Client: The target is the Hypervirulence associated protein TUDOR domain-containing protein from Dikarya.

Target sequence: MPEDVKSKGGATIEKGDTVRAPYRGGKHEGQVEQIVTDEKQARNLDAKGASHAPAVVFHDQNNKKVAHKPETVTDVDKE

Starting nanobody sequence: QLQLVESGGGLVQPGGSLRLSCEASGFDFSLSTQSWYRQAPGKQRELVAFIVSNGKPSYADSVKGRFTISRDNAKNTVYLQMNSLRPEDTAIYYCVTMDTGSGSFEDYWGKGTPVTVSS

Backbone model:
Amino acid sequence: MPEDVKSKGGATIEKGDTVRAPYRGGKHEGQVEQIVTDEKQARNLDAKGASHAPAVVFHDQNNKKVAHKPETVTDVDKE
Amino acid sequence: QLQLVESGGGLVQPGGSLRLSCEASGFDFSLSTQSWYRQAPGKQRELVAFIVSNGKPSYADSVKGRFTISRDNAKNTVYLQMNSLRPEDTAIYYCVTMDTGSGSFEDYWGKGTPVTVSS
């Protein structure tokens, strides 16, 4: 069974949530489009960042597809 | 077996409106994440909007307030209402299924429907 994917603050991350992650010199913020829990699919993501499961995928404020580890992500909608 | 068929593109004047439709088949549409991408000549494809299975929409900043994505699960159809169109919205618009809900996360792309905004 897939487990819930928890944010830095312990919130359950869901598709559609607004999330924010730290990045060198700034932040990535956007709405979650995928939550990838399968290691093979995570390694095959066409996104910048995380290549291991679990991964939270969104387009950031510059419309770039990025993937972050859930524990580095703040769920803005639930915090 | 999986099919995505876009329609509704065309030529429109700046400030005008178009409504794109995408009819899906071959999977359980109600569990999916549906999206619209666009690609202008000489540019990379870009995400325009998506709508997750619970109906929550998301938009690129360049289209917020002008475009509305919606879905009708009974008709297996996702829509993009495009208002206040600008010449920079000229592109081929693609219906893309991102998450079929069946454990596959492969993106499935339609053939595209062209939109031209020109006076």
């Amino acid at each position: 069974m897939p487990e819930d994917v928890k944010s830095k603050g312990g919130a359950t991350i869901e598709k559609g949530d607004t999330v924010r992650a730290p990045y060198r010199g700034g932040k990535h913020e956007g709405q979650v489009e995928q939550i990838v829990t399968d290691e093979k699919q995570a390694r095959n993501l066409d996104a910048k960042g995380a290549s291991h499961a679990p991964a939270v995928v969104f387009h950031d404020q510059n419309n770039k597809k990025v993937a972050h580890k859930p524990e580095t992500v703040t769920d803005v909608d639930k915090e | 077996q999986l099919q995505l068929v876009e329609s509704g593109g065309g030529l429109v004047q700046p400030g005008g409106s178009l409504r794109l439709s995408c009819e899906a088949s071959g999977f359980d549409f109600s569990l999916s994440t549906q999206s619209w991408y666009r690609q202008a000549p000489g540019k990379q494809r870009e995400l325009v909007a998506f709508i997750v299975s619970n109906g929550k929409p998301s938009y690129a900043d360049s289209v917020k307030g002008r475009f509305t994505i919606s879905r009708d699960n009974a008709k297996n159809t996702v829509y993009l209402q495009m208002n206040s169109l600008r010449p920079e919205d000229t592109a081929i618009y693609y219906c893309v299924t991102m998450d079929t809900g069946s454990g596959s996360f492969e993106d499935y792309w339609g053939k595209g429907t062209p939109v031209t905004v020109s006076s």

Consultant: Every structure and binding outcome here comes from computation rather than measurement.

Client: The first round is V52L, in the binder's CDR2. How does it fare?

Consultant: It is predicted to impair binding. Leucine is hydrophobic like valine but reaches farther. Neither the starting design nor this variant has a reliable placement on the target, so contacts cannot explain the difference. The start remains the parent, the design on which the next mutation is made.

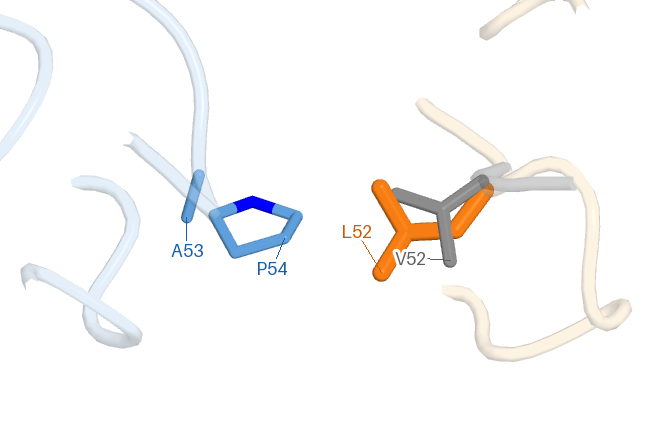
V52L is shown with the old binder laid onto the new pose, the old side chain in gray, the new in orange, and target Ala53 and Pro54 in blue. Each close-up shows one of several predicted models, with close polar atoms joined by dashes; the text counts only contacts that most of the models share.

Client: What about N54D/S58Q/G103Y, spanning CDR2 and CDR3?

Consultant: The combination is predicted to be deleterious and is dropped. It adds a negative charge, lengthens a polar side chain and replaces a flexible glycine with an aromatic residue. The pose stays uncertain, and no single mutation can be blamed.

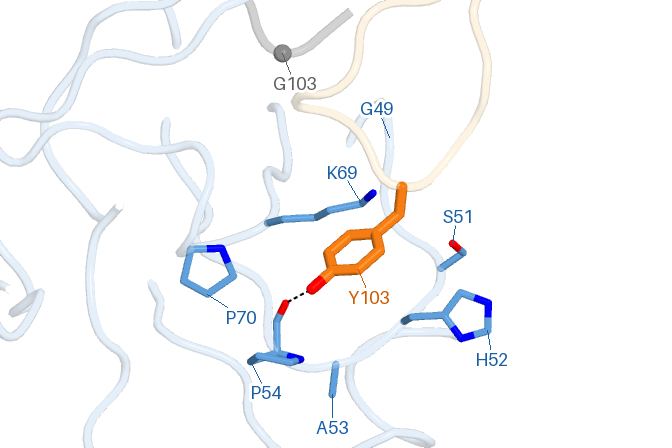
G103Y appears near target residues including His52, Lys69 and Pro70, with the old binder laid onto the new pose.

Client: And F50M, in CDR2?

Consultant: It is predicted to destabilize the complex, so the binder keeps Phe50. Methionine offers a flexible chain in place of a flat ring and might pack less well, though neither design has a dependable pose to confirm that.

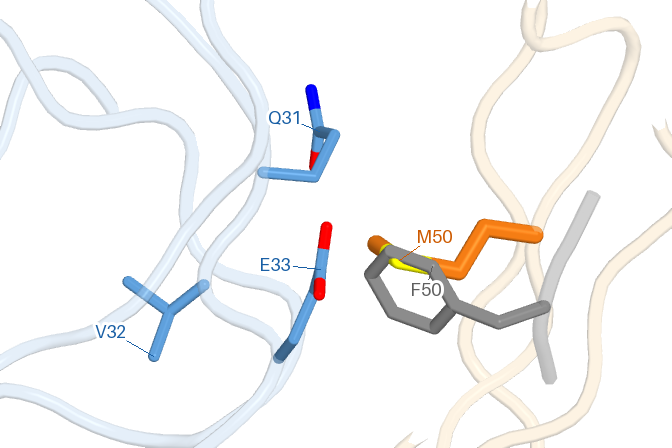
F50M is shown beside target Gln31, Val32 and Glu33.

Client: Back at binder position 52, what does V52D do?

Consultant: Aspartate is predicted to impair binding, again with no settled pose. Since both a larger hydrophobic residue and a charged one fall behind, I infer that compact, nonpolar valine suits this position. It stays.

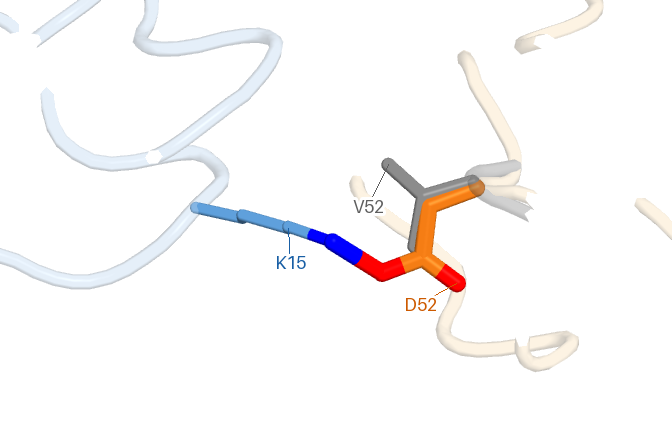
V52D is drawn with target Lys15, the old binder overlaid on the new pose.

Client: How does F105L in CDR3 compare?

Consultant: It is predicted to be neutral, and the parent is unchanged. Trading the aromatic ring for a smaller hydrophobic group makes little difference in this background, where the binder's placement is too uncertain to assign contacts.

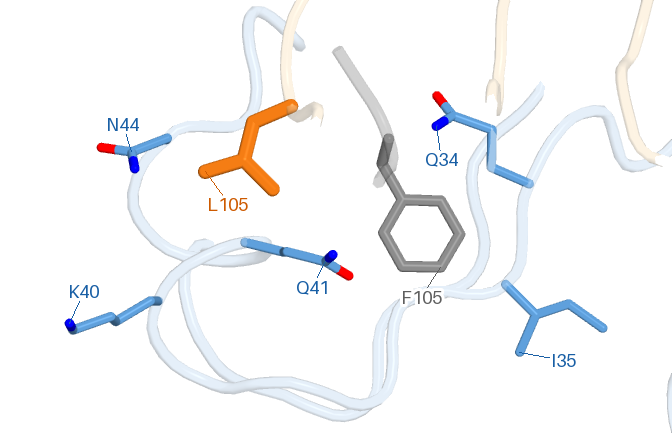
F105L appears with target Gln34, Ile35, Lys40, Gln41 and Asn44.

Client: What about G101S, also in CDR3?

Consultant: This mutation is predicted to improve binding, and the variant becomes the parent. The binder now takes a credible pose, yet its Ser101 makes no consistent contact with the target. Serine allows fewer backbone conformations than glycine, so it may help by restraining the loop, but that is an inference.

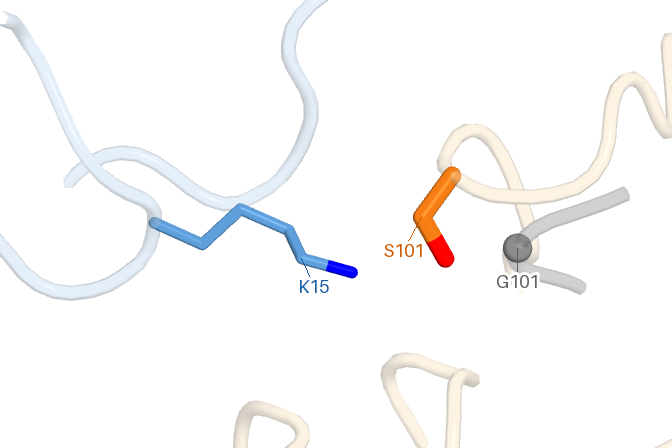
G101S is shown with target Lys15, the old binder laid onto the new pose.

Client: What happens with S58Y in CDR2?

Consultant: It is predicted to destabilize the complex severely. In the parent, binder Ser58 hydrogen-bonds to target Gln31 and rests against it. With tyrosine, the binder no longer has a well-defined pose. Tyrosine also has a hydroxyl, but carries it on a large ring, probably too far out to do the same job.

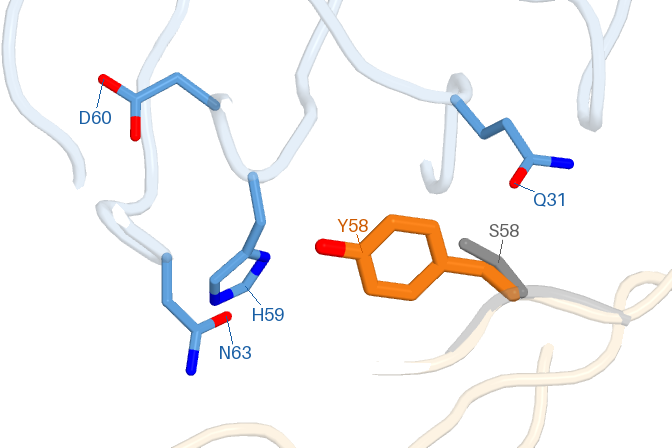
S58Y is overlaid on the parent's pose, with target Gln31, His59, Asp60 and Asn63.

Client: And S58H, from the same parent?

Consultant: Histidine is predicted to be strongly deleterious. It can donate and accept hydrogen bonds, yet the pose that paired serine with target Gln31 becomes unreliable. The ability to hydrogen-bond is apparently not enough here.

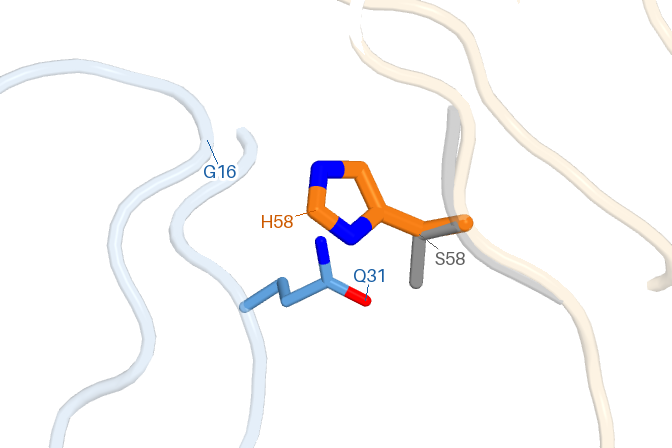
S58H is laid onto the parent's pose beside target Gly16 and Gln31.

Client: What does S58D give?

Consultant: It is predicted to impair binding greatly, and the placement again becomes uncertain. Aspartate is much smaller than the rings, though still larger than serine, and charged. The spot beside target Gln31 seems to need a small, neutral side chain, so the parent keeps Ser58.

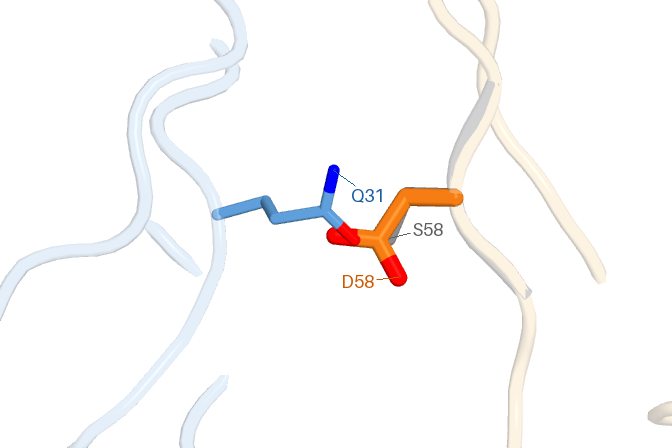
S58D is shown on the parent's pose with target Gln31.

Client: The next round is E106R, in CDR3. What is the outcome?

Consultant: The charge reversal is predicted to be beneficial, and it joins G101S in the parent. Neither the glutamate nor the arginine holds a steady contact with the target. Elsewhere, binder Lys56 loses a hydrogen bond to the backbone of target Gly16 and a salt bridge to target Asp77. The contacts therefore don't explain the gain. Longer-range attraction to acidic target residues is one possibility.

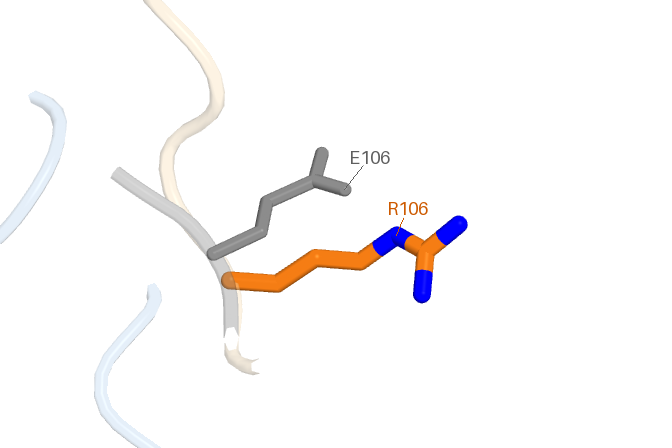
E106R is shown in close-up, with no target residue near enough to draw.

Client: How about L31G, in CDR1?

Consultant: It is predicted to destabilize the complex, so the parent stands. The backbone of binder Leu31 hydrogen-bonds to target Lys15, whereas glycine only grazes that residue in this variant. Binder Lys56 regains its links to target Gly16 and Asp77, evidently without compensating. Glycine has the same backbone groups, so the lost bond may reflect a shift of the loop in this background.

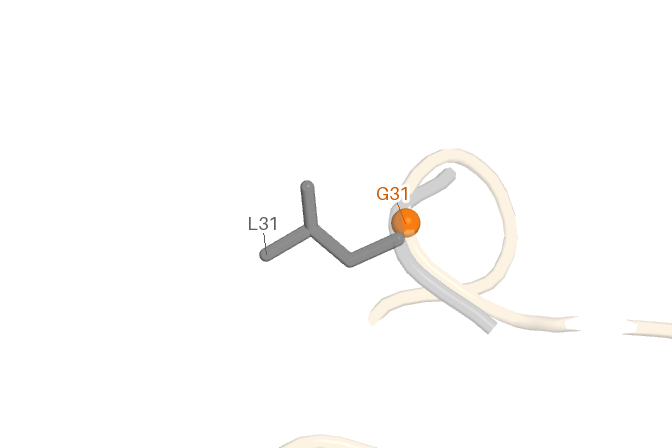
L31G is shown with no target residue within drawing distance.

Client: What does S58R do in CDR2?

Consultant: Arginine is predicted to be highly deleterious and is discarded. Serine's hydrogen bond and close fit with target Gln31 give way to an unresolved pose. Both charges now fare badly at this position, which points to size as the likely common problem.

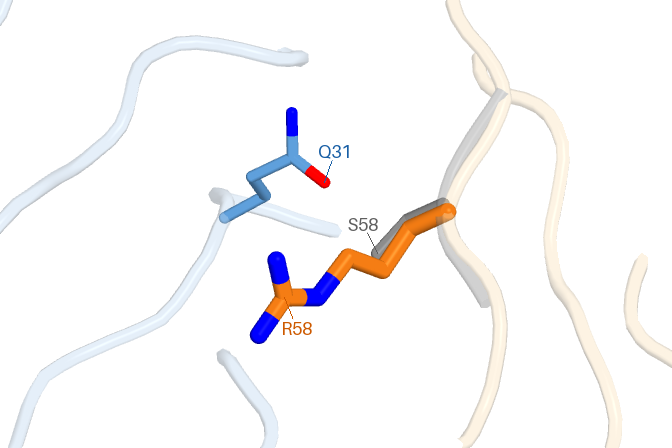
S58R appears next to target Gln31.

Client: And P57A, at the neighbouring position?

Consultant: That is predicted to leave binding essentially unchanged, and it is not adopted. Proline and alanine both hydrogen-bond to target Gln31 through the binder's backbone, which may be why the proline ring seems dispensable.

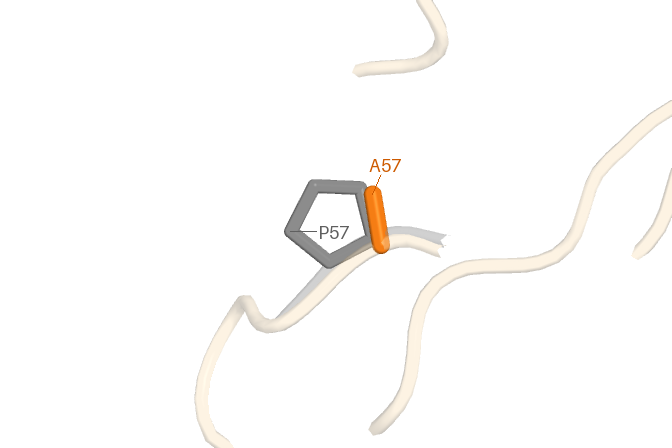
P57A is shown in close-up, without any target residue close enough to include.

Client: What about T33R, in CDR1?

Consultant: It is predicted to impair binding severely, so the binder keeps Thr33. The threonine lies against target Glu33 and hydrogen-bonds to its backbone, while the arginine variant has no dependable pose. Arginine might look like a natural partner for glutamate, but reaching the backbone at close range probably calls for a short side chain.

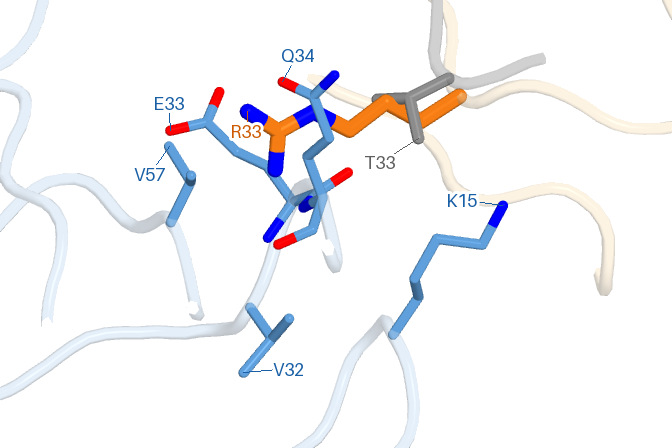
T33R is laid onto the parent's pose, with target Lys15, Val32, Glu33, Gln34 and Val57.

Client: How does L31G/P57A/F105G fare, with a mutation in each CDR?

Consultant: Together they are predicted to stabilize the complex greatly, and all three enter the parent. Binder Phe105 lay against target Lys40, Gln41 and Asn44, on a helix; Gly105 only brushes target Gln41, Asn44, Leu45 and Asp46. Other binder residues gain contacts: the Ser104 backbone hydrogen-bonds to target Asn44, Arg106 settles against that same residue, and Met98 meets target Val36. The binder's backbone bonds from position 31 to target Lys15 and from position 57 to target Gln31 both survive.

Removing the ring may let CDR3 fit more closely along the helix. However, F105G is not tested alone, so the credit belongs to the combination, even though L31G by itself is predicted to be deleterious and P57A neutral.

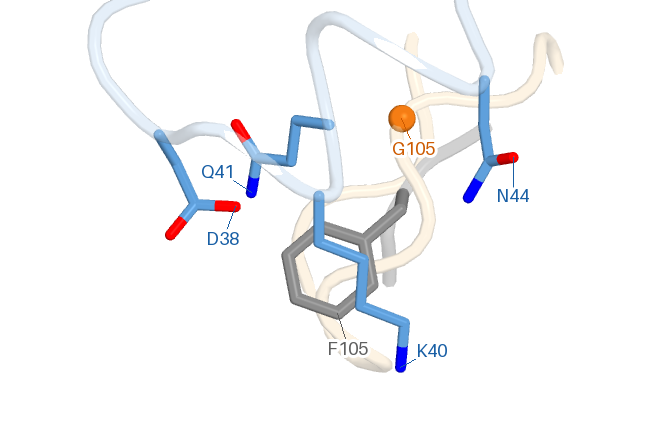
F105G is drawn with target Asp38, Lys40, Gln41 and Asn44.

Client: And S58K/M98E/T100Q, across CDR2 and CDR3?

Consultant: This set is predicted to be strongly deleterious, and the parent is retained. In the parent, Ser58 bonds to target Gln31, Met98 lies against target Gln34 and Val36, and Thr100 lightly touches target Gln41. The variant cannot be placed reliably. Lysine fits the pattern of oversized replacements for serine, and glutamate would put a charge beside a hydrophobic valine, but the individual effects cannot be separated.

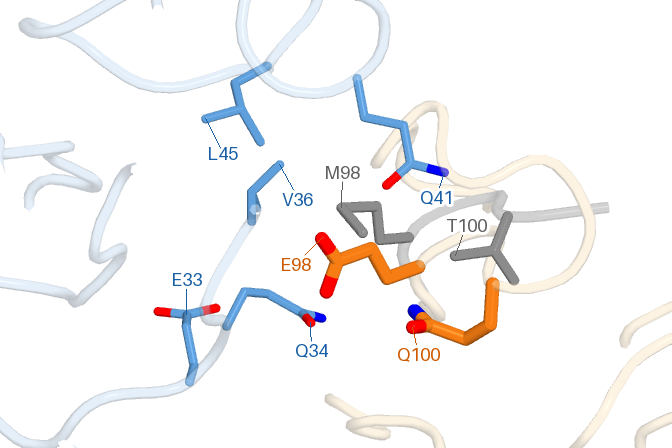
M98E/T100Q is overlaid on the parent's pose, with target Glu33, Gln34, Val36, Gln41 and Leu45.

Client: Which design ranks highest overall?

Consultant: The one carrying L31G/P57A/G101S/F105G/E106R. These mutations together are predicted to improve binding greatly over the start, and the interface is modelled with confidence.

Its sequence is: QLQLVESGGGLVQPGGSLRLSCEASGFDFSGSTQSWYRQAPGKQRELVAFIVSNGKASYADSVKGRFTISRDNAKNTVYLQMNSLRPEDTAIYYCVTMDTSSGSGRDYWGKGTPVTVSS

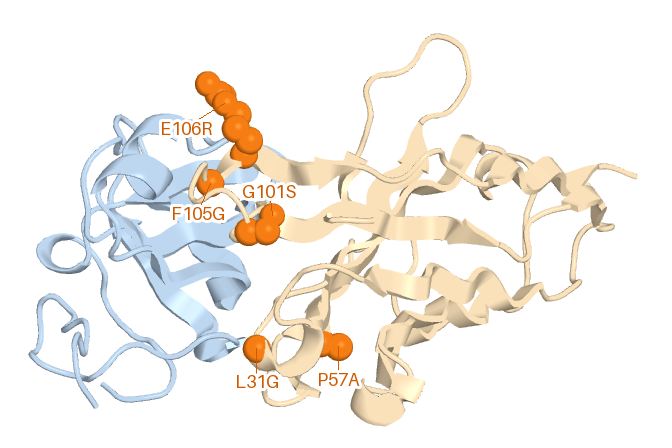
The whole final complex shows the target in pale blue and the binder in pale orange, with side chains that differ from the start as orange spheres.

Client: So what does this target want from a binder?

Consultant: The predictions favor a close fit along the target strand from Gln31 to Gln34. Short hydroxyl side chains suit it: binder Ser58 bonds to target Gln31, and binder Thr33 to the backbone of target Glu33. Hydrophobic packing accompanies them, with binder Phe50 across target Gln31, Val32 and Glu33, and binder Met98 on target Gln34 and Val36. Binder Ala57 contributes through its backbone.

Around target Lys15, the binder supplies a compact Val52 for packing and hydrogen bonds from Asn54 and the Gly31 backbone, while its Lys56 forms a salt bridge with target Asp17. In the binder's framework, Tyr37 and Leu47 engage target His59, and the Leu47 backbone bonds to target Asn63.

In CDR3, the predictions favor serine at 101, arginine at 106 and, alongside Gly31 and Ala57, glycine at 105. In that setting, binder Ser104 and Arg106 meet target Asn44, and Arg106 forms a salt bridge with target Asp46. Binder Asp107 pairs with target Lys65 and bonds through its backbone to target Asp46, although this brings like charges together.

The predictions argue against larger or charged residues at binder position 58 and against arginine at 33. With less structural support, they also disfavor leucine or aspartate at 52 and methionine at 50. They favor judging mutations in context, since one that is predicted to impair binding alone can belong to the best combination.